Q: What is the target, and where does the binder sit?

A: It is a Streptomyces STAS protein (sulfate transporter/antisigma-factor antagonist), or possibly one domain of it. The binder, a nanobody, sits against strands and neighbouring loops. All structures and outcomes here are predictions, with no experimental measurements behind them.

Q: Here is the target: MLTVHRTRHHNGGAELTAYREAYTGGEWQLYVAGEFDEATTGPLADVLDDACRQRAWRIVIDCSAVTFADVAFLRALLTPHAHDIQVVLASPSTAVRRLLQATGTVNRFPVTRRAWSTPTR

And here is the starting nanobody: QLQLVESGGGLVQPGGSLRLSCEASGFTVSSYFMYWYRQAPGKQRELVALILTSGTTNYADSVKGRFTISRDNAKNTVYLQMNSLRPEDTAIYYCVTNEYTMDGPKVYWGKGTPVTVSS

This is the structural model for those sequences.
């Protein structure tokens, strides 16, 4: 039976909710919202580091509600790549798409219109 | 179109070995995460093993040290070598892959190959 662990973080103008498969721990799903810069990205970086320590192999990040993102956000997203973890961006906002274009990293992240279904029923 | 065909299942005594094969068509196995799942009677499907695009492998604790996942890219085939089989390994074994498409996640299941470990 699939069990979902949920955590919620709020830091300044940034919000993060993380779900993961409890019995495998390998597929993680994150929802991020708000403004991400050097001052606000810490909790996201911590969750991504935790996924690496727990040996995730795929992280899907719904970025649809990100209103601002700078290189601190991108740096956090690139950390799992060094650990053989695929990072997929779901519905990246205009702010996120512009950041990827400006930094030449569009091709570093598979993009999808939606993540896995939210844990329901 | 993407297809997965498992073979190699059968009846074996405890302590025996089997090698399952999963032949893929419509895609290249080295470009996808490839999984073996199993479902025992009355139980939910569970992950047994996976091999990432890099070749890195992962195993359920219940099979570590006994099962080995591998692939042969020239034959576009993934294998599950099952050693030291136990009655609790009895299940239908499925070859599985998934991907994120532009329209969302998609999961592809083979039709399964049955394995029975019994005296």
């Amino acid at each position: 039976m699939l069990t979902v662990h949920r955590t919620r973080h709020h830091n300044g103008g940034a919000e993060l909710t993380a779900y993961r498969e409890a019995y495998t721990g390998g597929e993680w799903q994150l929802y991020v919202a708000g403004e991400f810069d050097e001052a606000t990205t810490g909790p996201l970086a911590d969750v991504l580091d935790d996924a690496c320590r727990q040996r995730a192999w795929r992280i899907v990040i719904d970025c649809s509600a990100v209103t601002f993102a700078d290189v601190a956000f991108l740096r956090a997203l690139l950390t799992p790549h060094a650990h053989d973890i695929q990072v997929v961006l779901a519905s990246p906002s205009t702010a996120v798409r512009r950041l990827l274009q400006a930094t030449g990293t569009v091709n570093r992240f598979p993009v999808t219109r939606r993540a896995w279904s939210t844990p329901t029923r | 179109q993407l297809q997965l065909v498992e073979s190699g299942g059968g009846l074996v005594q405890p302590g025996g070995s089997l090698r399952l094969s999963c032949e893929a068509s419509g895609f290249t196995v080295s470009s996808y995460f490839m999984y073996w799942y199993r479902q025992a009677p009355g139980k939910q499907r569970e992950l047994v093993a996976l091999i990432l695009t890099s070749g890195t492998t992962n195993y359920a604790d219940s099979v570590k040290g006994r099962f080995t996942i591998s692939r042969d890219n020239a034959k576009n085939t993934v294998y599950l070598q099952m050693n030291s089989l136990r009655p609790e390994d009895t299940a239908i074994y499925y070859c599985v892959t998934n991907e994120y498409t532009m329209d969302g996640p998609k999961v592809y299941w083979g039709k399964g190959t049955p394995v029975t470990v019994s005296s």

How are designs compared?

A: Each is judged against its parent, the best design so far. Numbering runs sequentially along each chain, without an antibody scheme.

Q: Hypothetically, would asparagine 98 to glutamine with methionine 102 to aspartate make binding worse or better?

A: Far worse, by prediction. In the parent's CDR3, Asn98 hydrogen-bonds to target Glu27 and Arg58, while Met102 bonds backbone to backbone with target Arg113. The variant cannot be placed reliably, and neither substitution can be blamed alone.

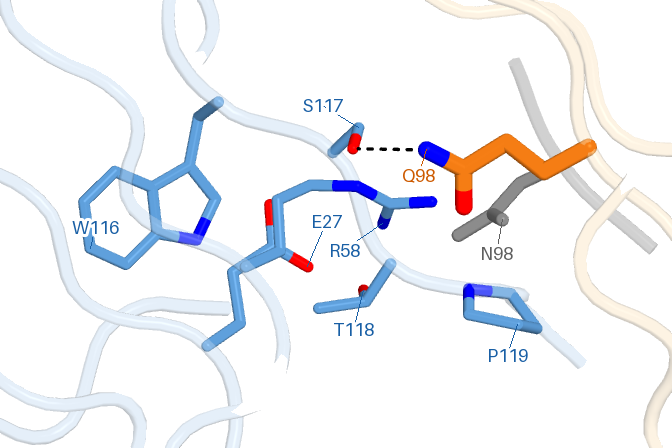
Asparagine 98 to glutamine near target Glu27 and Arg58, with the old side chain gray, the new orange and target residues blue. In every panel, a dashed line is a polar contact in that particular model; the discussion ignores those that don't recur across predictions.

Q: With tyrosine 100 to arginine, does the binder become less sticky?

A: Yes, it is predicted to be much less sticky. Tyr100 in CDR3 rests against target Arg58, Val60, Val88, Thr112 and Trp116, hydrogen-bonding to the last. No dependable pose emerges for arginine, whose charge probably suits neither the valines nor Arg58.

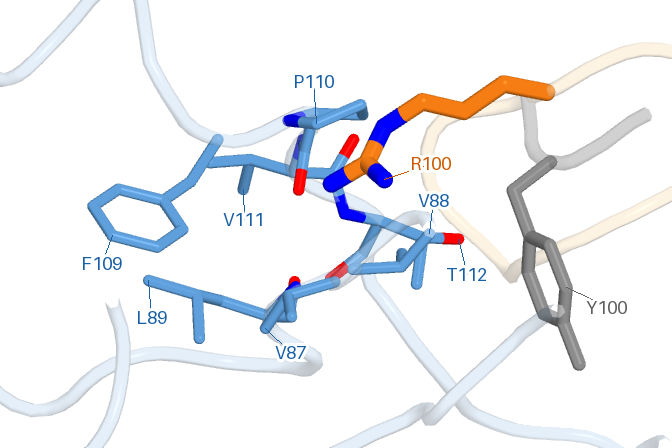
Tyrosine 100 to arginine, overlaid on the parent's pose near target Val88 and Thr112.

Q: Should I expect methionine 102 to phenylalanine to leave binding intact, or change it?

A: Expect a change for the worse. The variant's placement is uncertain, and since Met102 holds target Arg113 through its backbone, the contacts do not explain the loss.

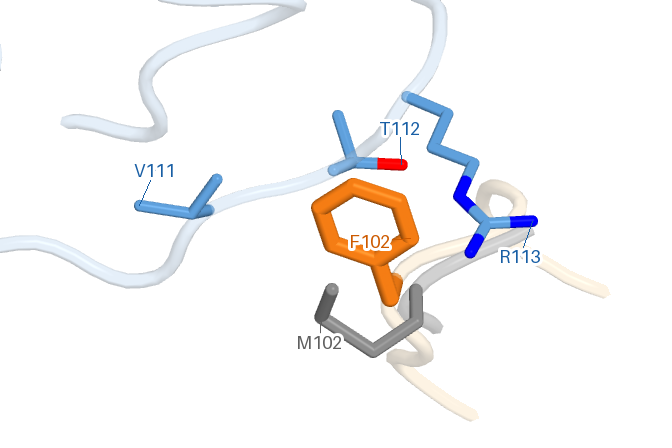
Methionine 102 to phenylalanine, overlaid on the parent's pose beside target Val111, Thr112 and Arg113.

Q: Does the phenylalanine 33 to isoleucine variant hold on as well as before?

A: No, it is modelled as holding less well. Phe33 in CDR1 lies against target Trp57, Arg58 and Gln86. A smaller, branched side chain may not cover that surface as the ring does, though its position is unresolved.

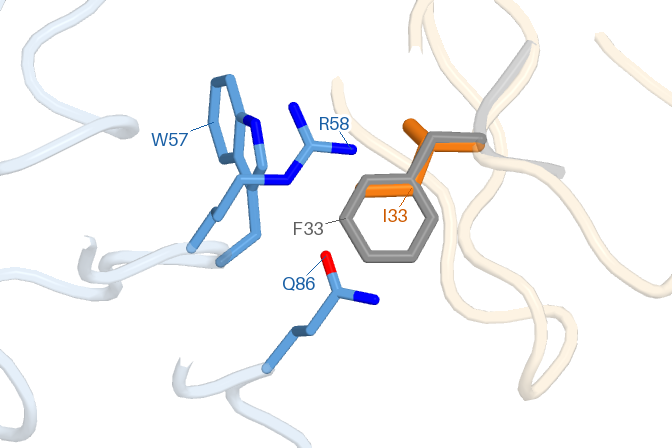
Phenylalanine 33 to isoleucine beside target Trp57, Arg58 and Gln86.

Q: Does tyrosine 35 to glutamate make this a weaker binder?

A: Yes, far weaker in the prediction, with no trustworthy pose. Tyr35 in CDR1 hydrogen-bonds to target Glu27, so glutamate would plausibly replace that bond with repulsion between acids.

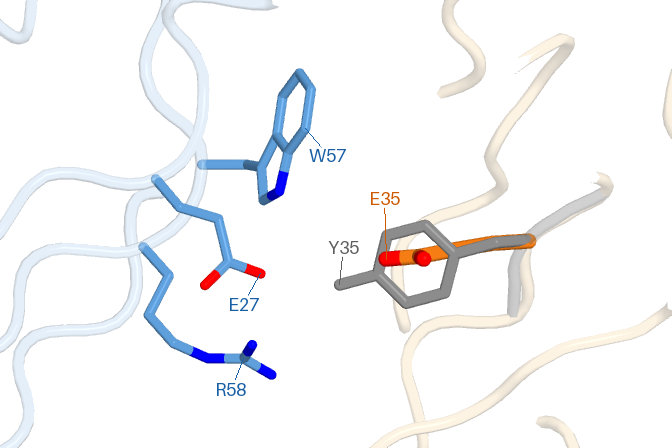
Tyrosine 35 to glutamate, overlaid on the parent's pose near target Glu27, Trp57 and Arg58.

Q: Does tyrosine 100 to glutamate improve binding, or is it a liability?

A: It is a large predicted liability, and the complex is uncertain. Both charges fare badly here, suggesting that the patch around target Val60 and Val88 prefers an uncharged partner.

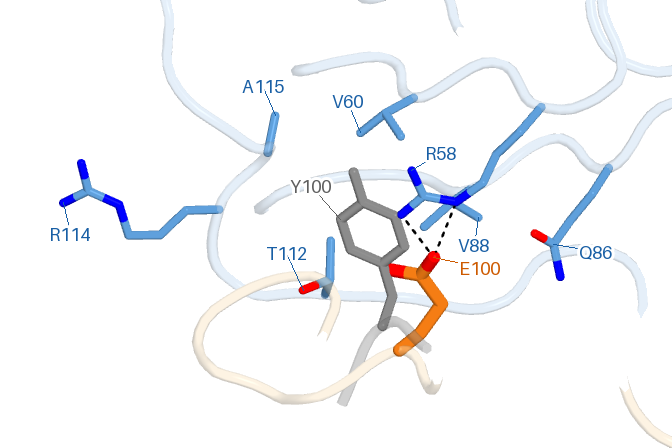
Tyrosine 100 to glutamate near target Arg58, Val60 and Val88.

Q: Would proline 105 to aspartate make binding worse or better?

A: Far worse, as computed. Pro105 in CDR3 nestles against target Arg114, Ala115 and Trp116. Aspartate yields no reliable placement; it may give up that packing while bringing negative charge toward target Glu27.

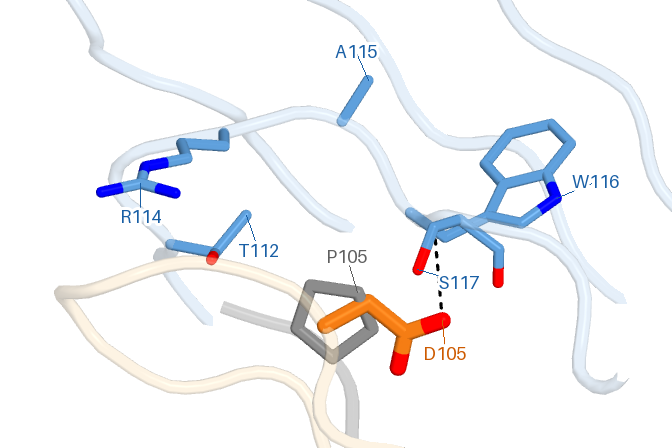
Proline 105 to aspartate near target Arg114, Ala115 and Trp116.

Q: With proline 105 to lysine, does the binder become less sticky?

A: No, it is predicted to become stickier. Lys105 trades proline's packing for a salt bridge to target Glu27, which apparently outweighs the like charge of nearby target Arg58. Binder Tyr100 replaces Tyr35 as a hydrogen-bond partner of Glu27 and stops leaning on target Trp116. This design becomes the parent.

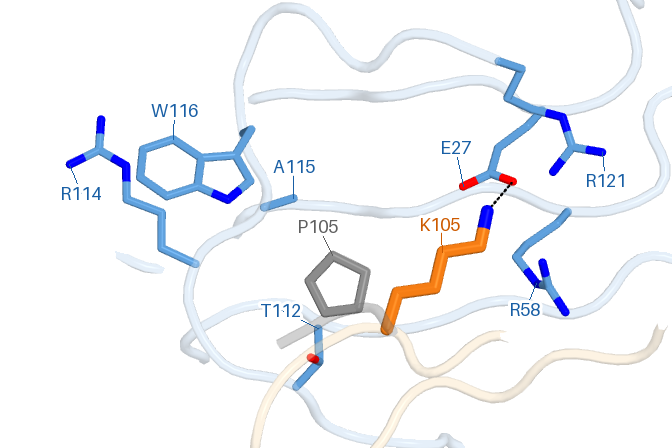
Proline 105 to lysine near target Glu27, Arg58 and Trp116.

Q: Should I expect tyrosine 100 to leucine to leave binding intact, or change it?

A: Expect a large change for the worse, with no clear pose. Leucine is hydrophobic, but lacks the hydroxyl for bonding to target Glu27 and the ring spanning target Arg58, Val60, Val88 and Thr112. Being uncharged is apparently not enough.

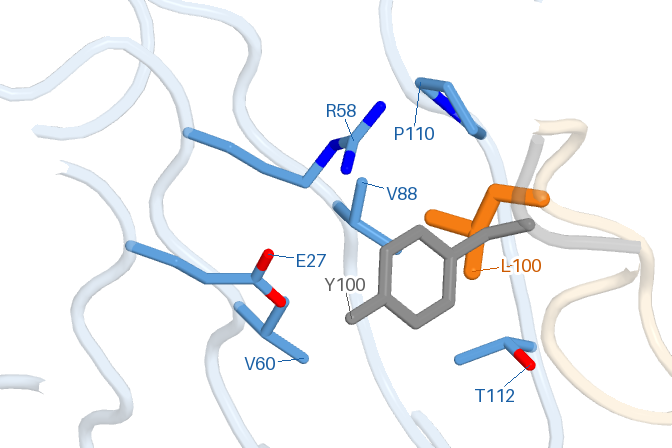
Tyrosine 100 to leucine, overlaid on the parent's pose near target Glu27, Arg58, Val60 and Val88.

Q: With tyrosine 35 to alanine and threonine 56 to arginine, does it hold on as well?

A: No, its predicted hold is weaker. Tyr35 only grazes the target in this parent, and alanine makes no lasting contact. In CDR2, Thr56 hydrogen-bonds to target Asp84; arginine instead bonds to the backbone of target Ala56 and approaches the like-charged target Arg55. Binder Phe33 and Leu47 also lose some packing. Either substitution could be responsible.

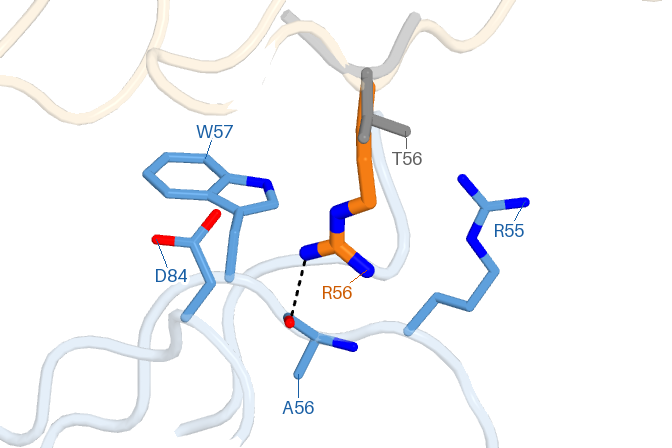
Threonine 56 to arginine near target Arg55, Ala56 and Asp84, with the parent overlaid on the new pose.

Q: Does asparagine 58 to aspartate make this a weaker binder?

A: Yes, far weaker as modelled. Binder Asn58 in CDR2 sits against target Trp57. Aspartate is similar in shape, so burying its charge beside that ring may be the cost, though the variant's geometry is uncertain.

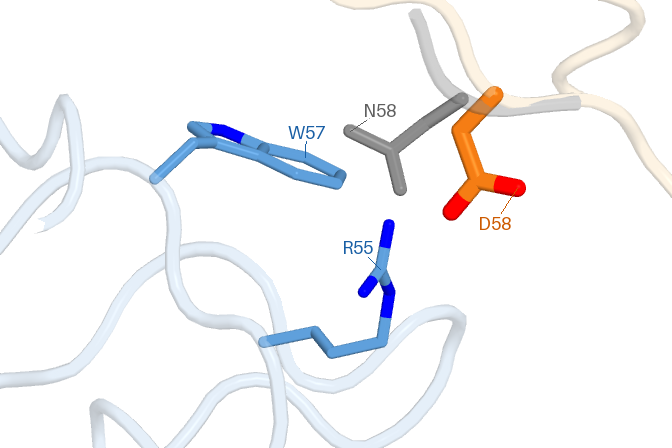
Asparagine 58 to aspartate near target Arg55 and Trp57.

Q: Does leucine 50 to phenylalanine improve binding, or is it a liability?

A: It is a predicted liability. Either side chain at this CDR2 position touches target Trp57, but with phenylalanine, binder Leu47 and Asn58 lose contact with that tryptophan. The bulkier ring may crowd them out.

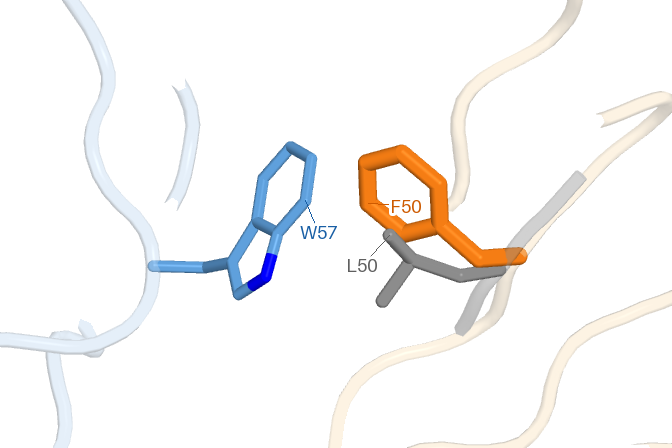
Leucine 50 to phenylalanine beside target Trp57.

Q: Would phenylalanine 33 to methionine with asparagine 58 to serine make binding worse or better?

A: Worse, by prediction. Met33 keeps the contacts with target Trp57 and Gln86 but misses target Arg58, while the binder's shorter Ser58 no longer reaches Trp57 consistently. Their separate costs are unknown.

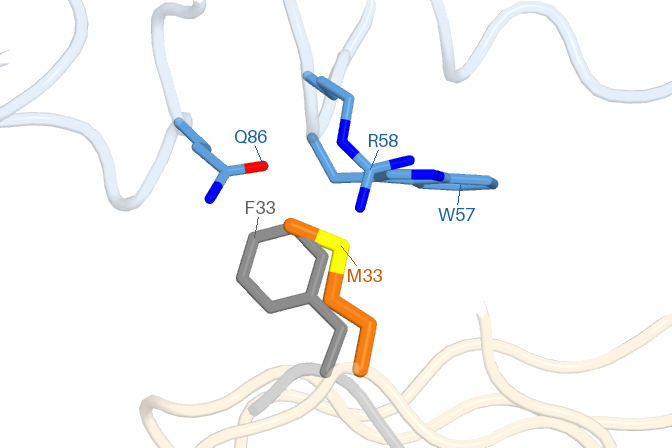
Phenylalanine 33 to methionine beside target Trp57, Arg58 and Gln86.

Q: With serine 54 to alanine, does the binder become less sticky?

A: No, it is computed to be stickier. Ser54 in CDR2 hydrogen-bonds to target Asp84; alanine rests against that residue and bonds through its backbone instead. Binder Thr53 and Gly55 gain bonds to Asp84 too, suggesting the loop cups the acid more closely. Elsewhere, the backbone of framework Leu47 gains a bond to target Tyr23, while binder Asp103 loses its salt bridge to target Arg113. This design is the new parent.

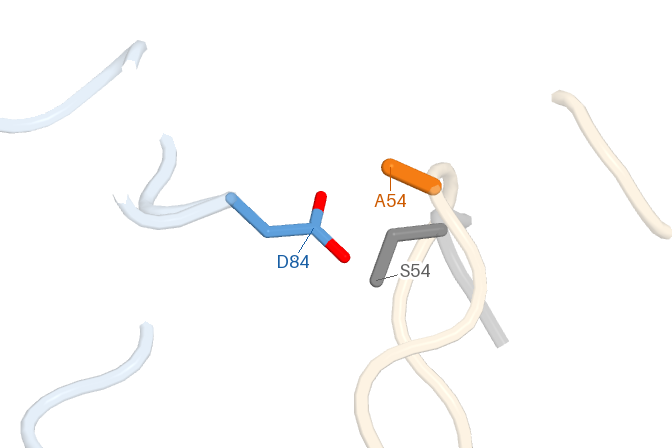
Serine 54 to alanine beside target Asp84.

Q: Should I expect leucine 52 to valine with threonine 56 to isoleucine to leave binding intact?

A: Expect it to change, much for the worse. Leu52 contacts target Trp57 and Asp84, whereas valine only brushes Trp57. Ile56 still touches Asp84 but lacks threonine's hydrogen bonds. Binder Thr53 and Ala54 also lose their bonds to Asp84, as does the backbone of binder Arg45 to target Tyr23. Together the substitutions seem to loosen CDR2's grip.

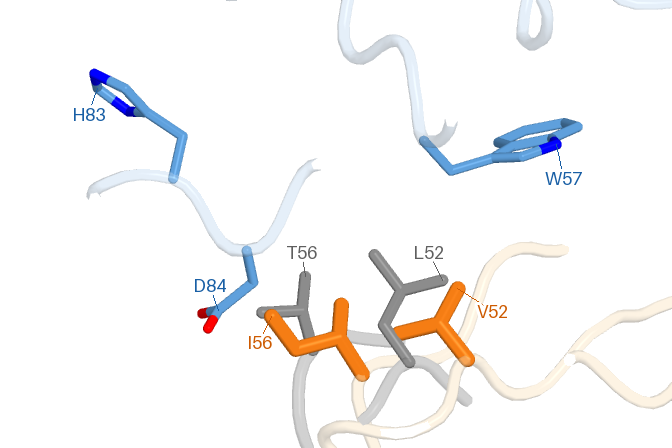
Leucine 52 to valine and threonine 56 to isoleucine near target Trp57, His83 and Asp84.

Q: With alanine 54 to glycine and threonine 101 to aspartate, does it hold on as well?

A: Yes, about as well in the prediction. Position 54 keeps its backbone bond to target Asp84, and position 101 its backbone bond to target Thr112, which may explain the tolerance. The parent stays unchanged.

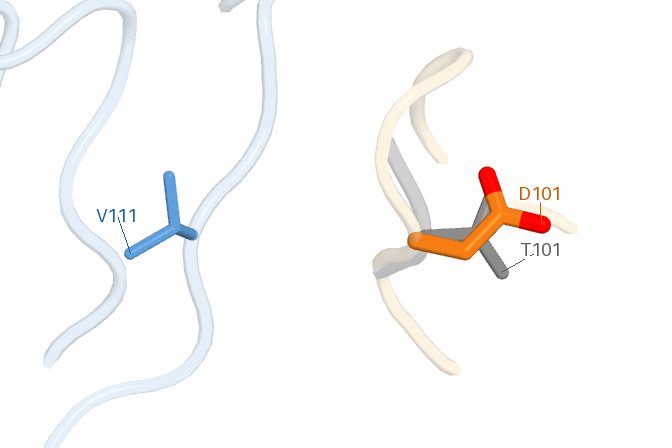
Threonine 101 to aspartate beside target Val111.

Q: Does asparagine 98 to tyrosine make this a weaker binder?

A: Yes, it is predicted to be far weaker, with no settled placement. Asn98 hydrogen-bonds to target Arg58 in the parent, and a large ring probably does not fit that space.

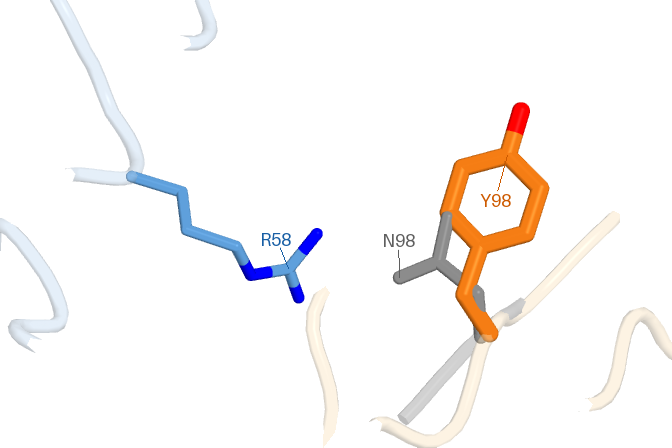
Asparagine 98 to tyrosine, overlaid on the parent's pose beside target Arg58.

Q: Does leucine 50 to isoleucine with asparagine 98 to aspartate improve binding, or is it a liability?

A: It improves predicted binding. Ile50 keeps the contact with target Trp57, and Asp98 turns the hydrogen bond with target Arg58 into a salt bridge, despite lying near the acidic target Glu27. Binder Thr57 gains a backbone bond to target Arg55, and binder Asp103 regains its bridge to target Arg113, while binder Tyr100 loses its bond to Glu27. Neither substitution is isolated, so the credit goes to the pair, and both are kept.

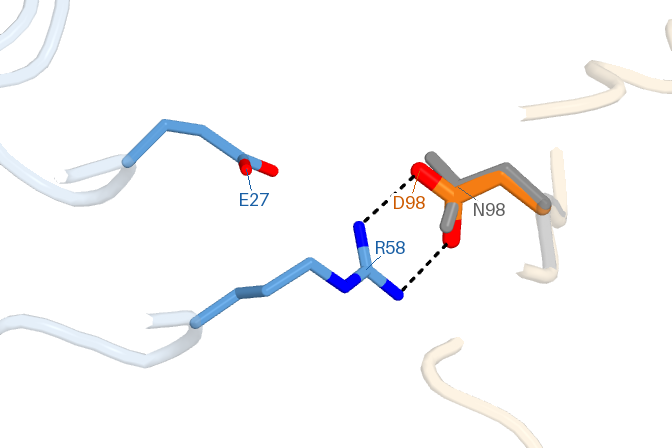
Asparagine 98 to aspartate near target Glu27 and Arg58.

Q: Which design is best overall?

A: That last one, predicted to bind far better than the start, with a confidently modelled interface. It carries leucine 50 to isoleucine, serine 54 to alanine, asparagine 98 to aspartate and proline 105 to lysine.

Its sequence is: QLQLVESGGGLVQPGGSLRLSCEASGFTVSSYFMYWYRQAPGKQRELVAIILTAGTTNYADSVKGRFTISRDNAKNTVYLQMNSLRPEDTAIYYCVTDEYTMDGKKVYWGKGTPVTVSS

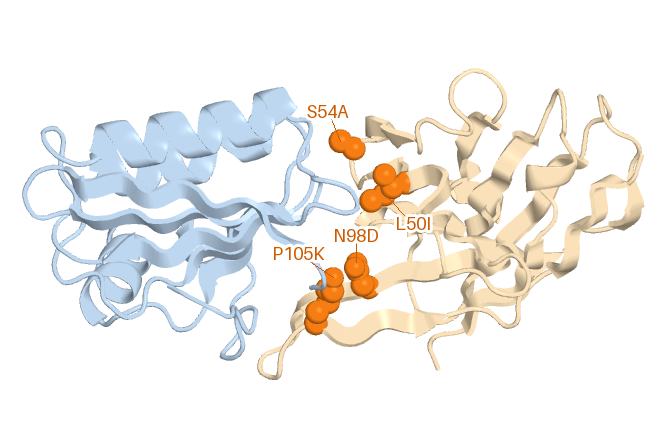
The final complex, with the target pale blue, the binder pale orange and side chains that differ from the start as orange spheres.

Q: What does this target want from a binder?

A: Around target Trp57, the predictions favor an aromatic ring at binder position 33, aliphatic side chains at 50 and 52, and neutral asparagine at 58. At target Asp84, they favor a hydrogen-bonding CDR2 loop with alanine or perhaps glycine at 54 and threonine at 56.

In CDR3, they favor Tyr100 over the target's valine patch, Lys105 facing target Glu27 and, alongside Ile50, Asp98 facing target Arg58. Binder positions 101, 102 and 104 supply backbone bonds to target Thr112 and Arg113.

They disfavor replacing the binder's Tyr100, acids at 35, 58 or 105, and bulky rings at 50, 98 or 102.